# Side-chain variants of a minibinder against a Cupriavidus DUF3077 domain-containing protein

Target sequence: MYSHSHHGITAEHNGADMLVTAHSPGENPPSLAVQRAAQLHGLLLMASDHGASSQDPVDFDQGSWESLLSLAVWLAHETQVLSELAMLQGQVLQTD

Starting binder sequence: SELKRALKLAIKNLIMLIVMAALYSGPESSKYKSLVADAKSLKEKNKNDKDLKKEFKEAKKESIKSLEKAKKKAGSDKNIDAALKTLKAL

Backbone model:
């Protein structure tokens, strides 16, 4: 296994898989979820303005659109996971 | 609350992502199918929240209007038609 950390990001490779983690100091699940959702929202607004009326946007090729969609999906999944963590924390703090 | 705000944005984003995935990856793509499943799951998990139910309704309405406008410009389009069918069924 090889591991390296810089800029609050740790990358680990075991020969088959990658684990990439980021340290977010002073954050909490609902706050970070809002941040990621807002980043995704801005991304989607720009993408929607550019290509909402066409299958073949003039400025982007198919590979660039696939990369953009992959980033957007990752942000959506991170938002979902952080929101789920926030819900679990709220449930643990409740009486049964 | 911040959690409610995050969930409202997540709903809006997921609906917009379904549209983008239909248009640029196609309705047969794994991305599209996965996003539709995610939207259904999010709707079910929050079905008892009046504010989030309203957000789903408004997000679908906005995207349906946008897609119908695009359909008028483009004419017959398989990807637009698939996205419309999906959103109306959600």

The target was a DUF3077 domain-containing protein from Cupriavidus, and the site was largely helical. Helix 1 of the 90-residue binder ran from target P30, V34 and M87, past target A37, H41 and L44, to target Q62, W65 and E66. Binder helix 2 lay alongside it, meeting target S70, V73, H77 and E84.

All structures, and all effects of mutations on binding, were computed rather than measured. Each step was made on the current lead, the best design up to that point, and compared with it. Residues belong to the binder unless labelled as the target's.

## Helix 1 and its two ends

Step 1 combined L17I, Y24P and S25Y. L17 had rested against target L44 and A72. Y24 had touched target W65 and hydrogen-bonded through its backbone to target Q62, while S25 had hydrogen-bonded to target E66. The binder carrying these mutations was predicted to underperform the starting design, which remained the lead. No reliable bound arrangement emerged. Proline may have disturbed the end of the helix, but its effect could not be separated from the others.

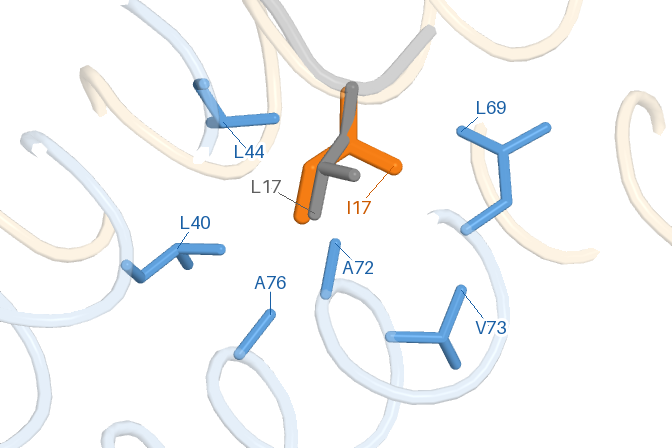
L17I near target L44, A72 and V73, with the old side chain in gray, the new one in orange and target residues in blue. Only one of the repeated predictions is pictured each time, with dashes for its possible hydrogen bonds; a bond that most other predictions lack is treated as absent in the text.

Step 2 introduced S25L alone, replacing the serine that hydrogen-bonded to target E66. Predicted affinity was higher, and the variant became the current lead. L25 lay against target W65, E66 and L69, while K31 lost its contact with target L69. Covering this partly nonpolar patch was probably worth more than the serine's hydrogen bond, for which water could compete.

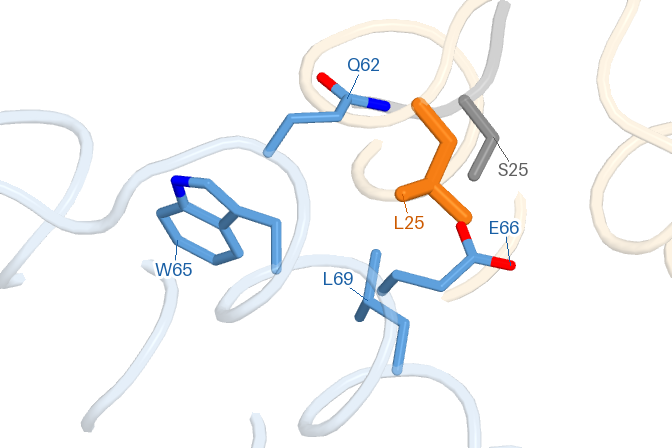
S25L with target Q62, W65, E66 and L69.

Step 3 made L9F, at a leucine that touched target A37, A38 and H41. The binder with L9F fell far below the current lead in predicted binding and was set aside. It could not be placed on the target with confidence. Small alanines leave a neighbouring side chain close to the target backbone, where a rigid ring may have had too little room.

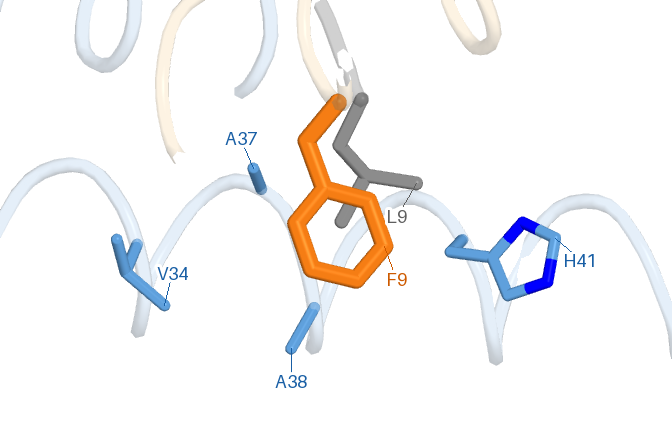
L9F with target V34, A37, A38 and H41.

Step 4 tested L7Y, where leucine had contacted target M87. The variant was expected to bind about as well as the current lead, and L7 was kept. Tyrosine preserved that contact and also reached target S83; elsewhere, E2 met target V34 and K31 regained target L69. The position seemed to have room for a ring without benefiting from one.

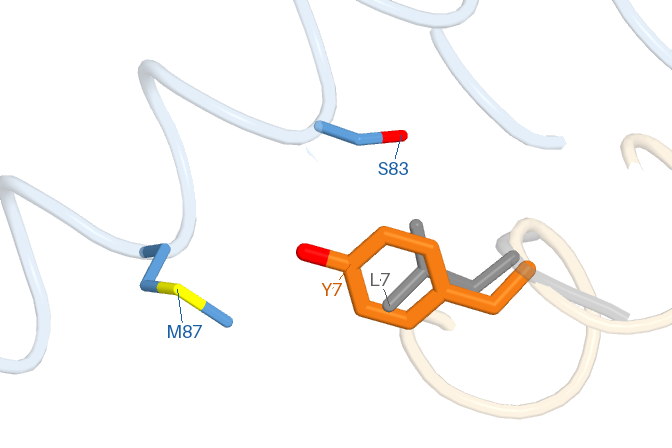
L7Y beside target S83 and M87.

Step 5 introduced L3E near the start of helix 1, where the lead's leucine touched target S83. Carrying this mutation, the binder was predicted to underperform the current lead, so L3 stayed. The glutamate lay against target A86 and M87 instead. It had no evident charged partner, and the cost of partly desolvating a carboxylate beside nonpolar residues could explain the loss.

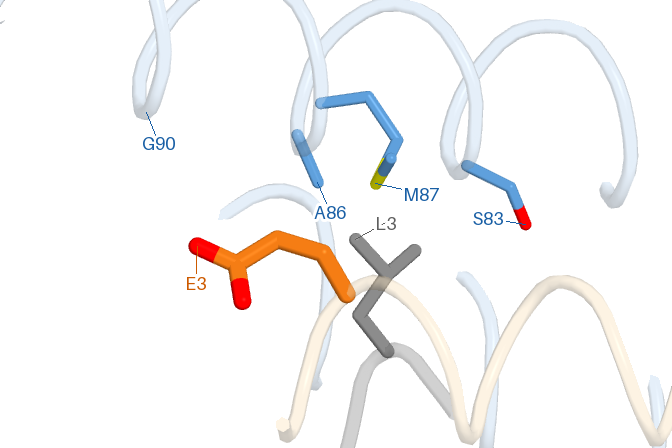
L3E with target S83, A86 and M87.

Step 6 made L25F, exchanging the leucine that covered target W65, E66 and L69. Computed affinity was far lower than the current lead's, and the mutation was dropped. The model gave no dependable complex. Since phenylalanine is also hydrophobic, the result suggested that size and shape mattered at this patch.

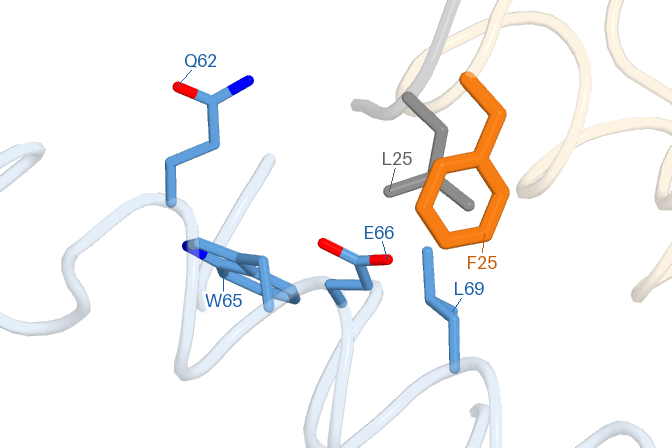
L25F with target Q62, W65, E66 and L69.

Step 7 tried L25H, again replacing the leucine against target W65, E66 and L69. The binder with L25H was predicted to underperform the current lead by a wide margin, and leucine was retained. Its placement was also uncertain. Taken with phenylalanine, this suggested that flat rings, polar or not, fitted less well than a branched aliphatic side chain.

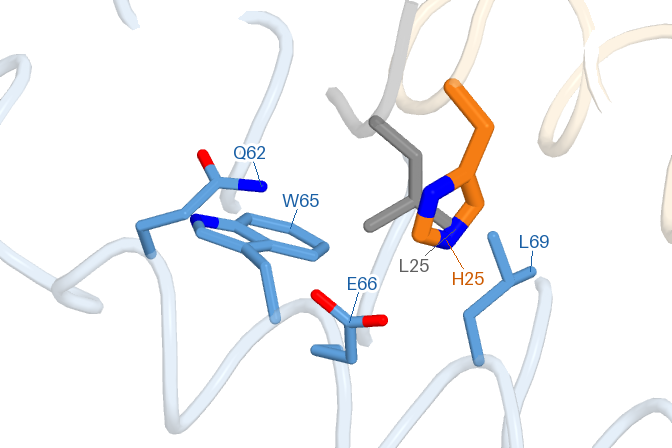
L25H with target Q62, W65, E66 and L69.

## The surface around target W65 and V73

Step 8 introduced Y24R, at a tyrosine that lay against target G51 and W65 in the current lead. The variant was expected to bind more strongly and was carried forward. Arginine kept the contact with target W65 and formed a salt bridge to target D59. M20 also gained contacts with target L44 and L69, and K31 with target L69. The long side chain probably helped by lying along the tryptophan while delivering a positive charge to the aspartate.

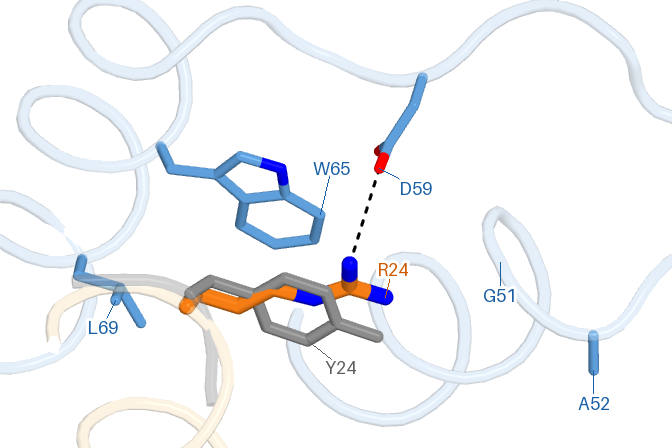
Y24R with target G51, D59 and W65.

Step 9 made L35I in helix 2, where leucine touched target V73. The binder carrying L35I outperformed the current lead in predicted binding and replaced it. Isoleucine touched the same valine, and L3 picked up target M87. Branching nearer the backbone may have given a closer fit, but the contacts did not clearly explain the gain.

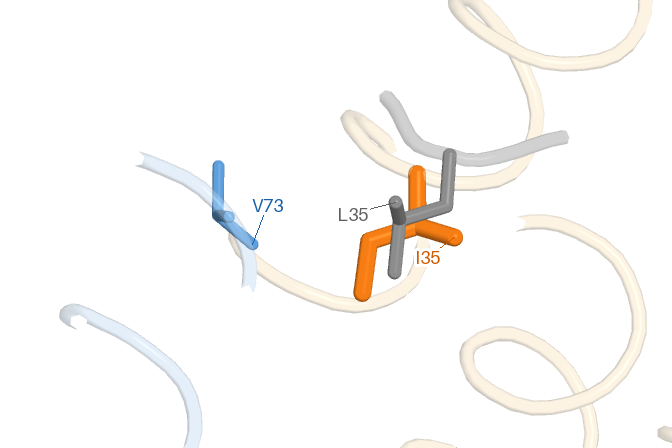
L35I beside target V73.

Step 10 tested R24K, at the arginine that paired with target D59 and leaned on target W65. Predicted affinity was similar to that of the current lead, which kept R24. Lysine reproduced both interactions, suggesting that a long, positively charged side chain could fill this role without a guanidinium group.

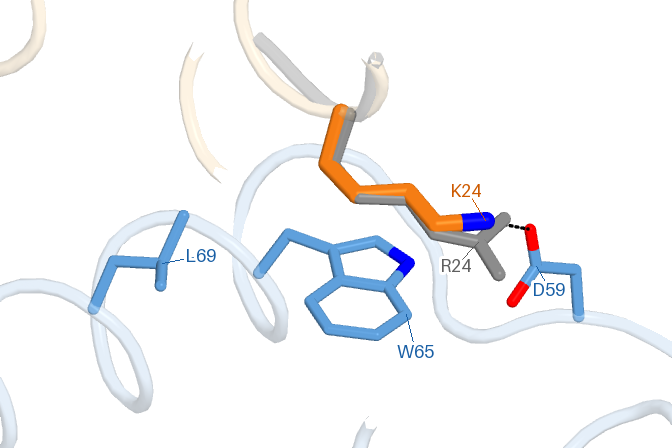
R24K with target D59, W65 and L69.

Step 11 introduced A21L, at a helix 1 alanine that only grazed target L69. The binder with A21L roughly matched the current lead in modelled binding and was not adopted. Leucine reached target L69 and V73, but M20 and L25 lost target W65, and K31 lost target L69. The larger side chain appeared to gain its contacts at its neighbours' expense.

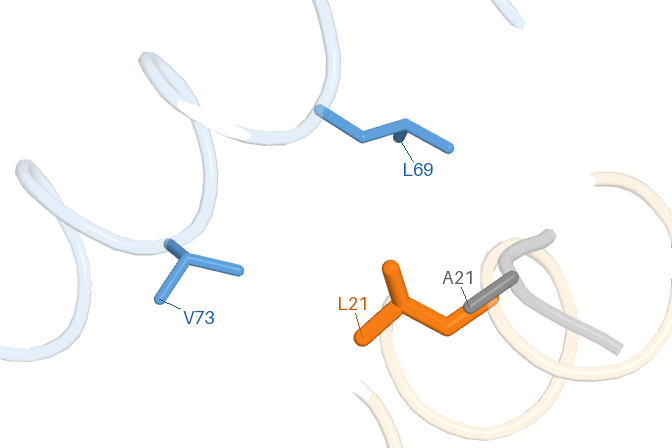
A21L beside target L69 and V73.

## The binding face of helix 1

Step 12 combined A6V, R24F and L25Y. A6 had sat against target A33 and V34, R24 had engaged target D59 and W65, and L25 had covered target W65, E66 and L69. The variant was expected to bind far more weakly than the current lead and was discarded. No trustworthy pose was obtained. Crowding at position 6, loss of charge at 24 and another ring at 25 were all plausible causes, and this step could not distinguish them.

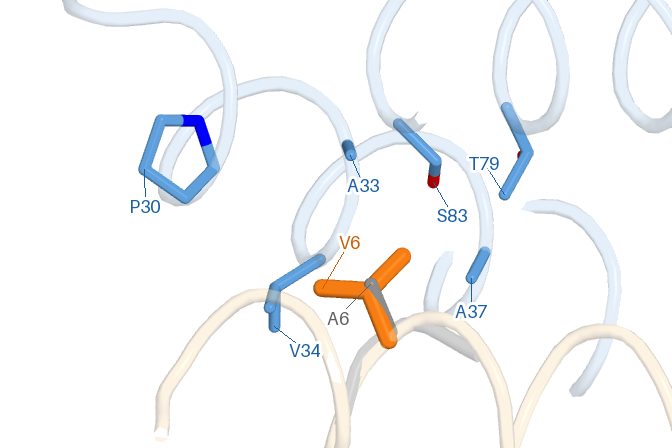
A6V near target A33 and V34, with the variant laid onto the earlier design's pose.

Step 13 made N13W in the middle of helix 1. The asparagine had hydrogen-bonded to the backbone of target A37 and to target H41, while nestling among target L40, H41 and L44. The binder carrying N13W was predicted to fall far short of the current lead, so N13 remained. Its binding geometry was unresolved. Tryptophan was probably too large for this space and unable to reproduce the amide's hydrogen bonds.

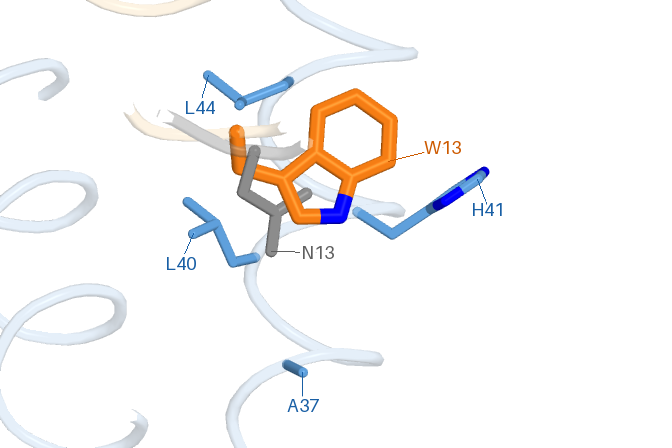
N13W with target A37, L40, H41 and L44.

Step 14 combined L9W, R24V and L25K. L9 had contacted target A37, A38 and H41; R24, target D59 and W65; and L25, target W65, E66 and L69. Computed affinity was far lower, and the current lead was unchanged. W9 no longer touched target A38, and N13 lost its hydrogen bond to target H41. V24 gave up the salt bridge, though it touched target W65, E66 and L69 and its backbone bonded to target Q62. K25 paired with target E66 but left target W65. The new interactions apparently did not offset the losses, although no single mutation could be blamed.

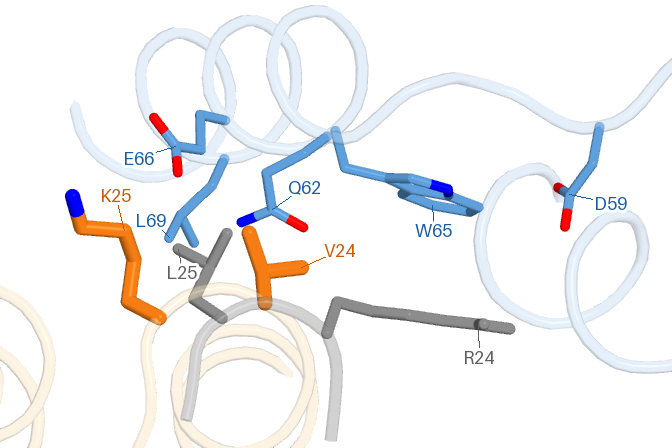
R24V and L25K with target D59, Q62, W65, E66 and L69.

Step 15 tested R24M alone, replacing the arginine that bridged to target D59 and lay on target W65. The binder with R24M was predicted to underperform the current lead greatly and was not kept. Methionine still touched target W65 but could form no salt bridge. K12 also lost target H41, and L25 lost target W65. A long, flexible side chain here therefore seemed to need a charge to anchor it.

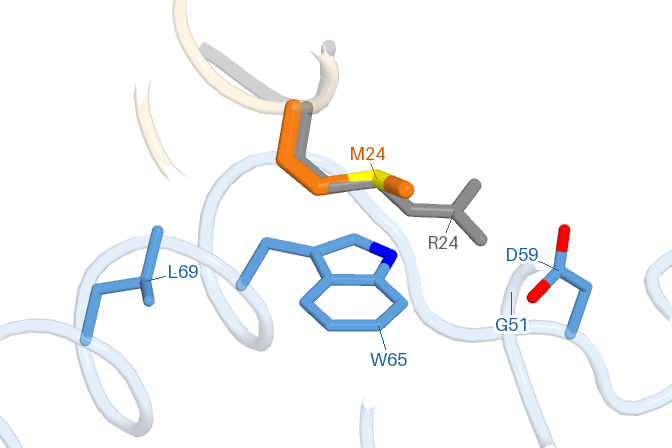
R24M with target G51, D59, W65 and L69.

## The surface around target H77 and Q80, and its flanks

Step 16 combined A10H, R24Y and N46V. A10 had only brushed target T79, R24 had engaged target D59 and W65, and N46 in helix 2 had made no consistent target contact. The variant was expected to bind more strongly than the current lead, and all three mutations were carried forward.

H10 lay against target A76, T79 and Q80 and hydrogen-bonded to that glutamine. The restored Y24 touched target W65 and bonded through its backbone to target Q62, whereas V46 scarcely reached target M87. S34 gained a hydrogen bond to target H77, and D38 a backbone hydrogen bond with target Q80. Meanwhile, M16 lost target H41, and M20 lost target L44 and L69. Histidine plausibly filled space that alanine had left open, and tyrosine's aromatic packing may have partly made up for the salt bridge. These contributions were not isolated, so the gain belonged to the combination.

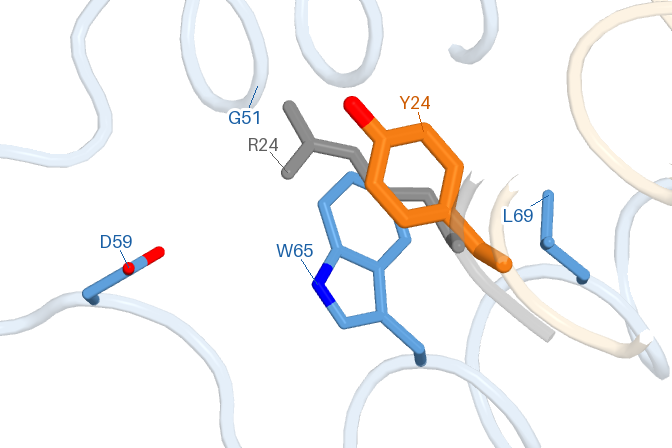
R24Y with target G51, D59, W65 and L69.

Step 17 combined L17I, S34T and L52F. L17 had touched target L44, A72 and V73, S34 had hydrogen-bonded to target H77, and L52 in helix 3 had contacted target L93. The binder carrying these mutations was predicted to bind about as well as the current lead, which was retained. I17 lost target V73, T34 only skimmed target H77, and F52 stayed on target L93. Y24 lost its bond to target Q62, and D38 its contacts with target Q80. In exchange, M16, L25 and K31 gained target L45, W65 and L69, respectively. The added packing may have balanced the lost hydrogen bonds.

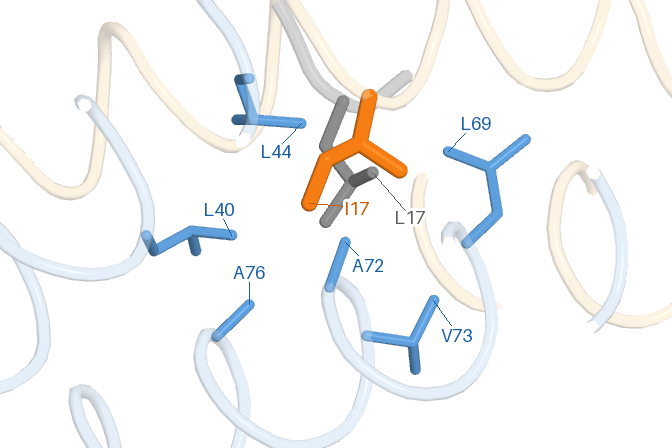
L17I with target L44, A72 and V73.

## The interface as a whole

The best design overall was the variant from step 16: SELKRALKLHIKNLIMLIVMAALYLGPESSKYKSIVADAKSLKEKVKNDKDLKKEFKEAKKESIKSLEKAKKKAGSDKNIDAALKTLKAL

It differed from the start by A10H, S25L, L35I and N46V, position 24 having returned to tyrosine. Its predicted binding was far better than the starting design's, and its interface was modelled with confidence.

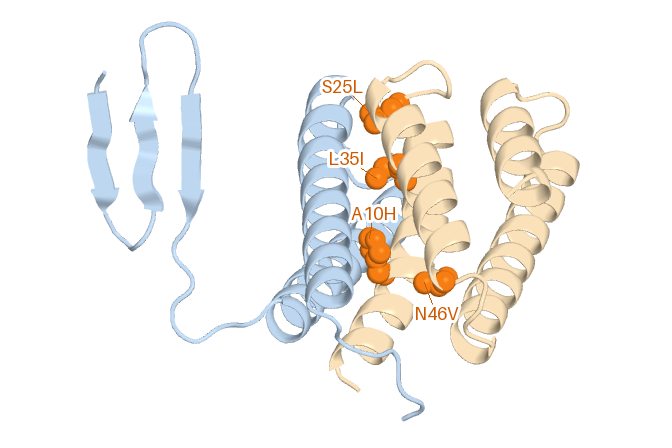
The final complex, with the target in pale blue, the binder in pale orange and side chains that differ from the start as orange spheres.

The predictions favored a closely fitted helix 1, with leucine at position 9 against target A37, A38 and H41, and a compact, hydrogen-bonding asparagine at 13. They preferred leucine at 25, beside target E66 and L69, to serine or the rings tried. Position 24 was served by a long cation reaching target D59 or, in the best combination, by tyrosine against target W65. That combination also placed histidine at 10 beside target Q80. On helix 2, isoleucine at 35 was favored over leucine against target V73, while polar S34 and D38 met target H77. A6, M16, L17 and M20 supplied further nonpolar contact, though none was varied alone.

The predictions argued against aromatic rings at positions 9, 13 and 25, glutamate at 3 and methionine at 24. Larger side chains at 7 and 21 were tolerated without predicted benefit, suggesting that this target rewarded matching shape and polar partners more than added bulk.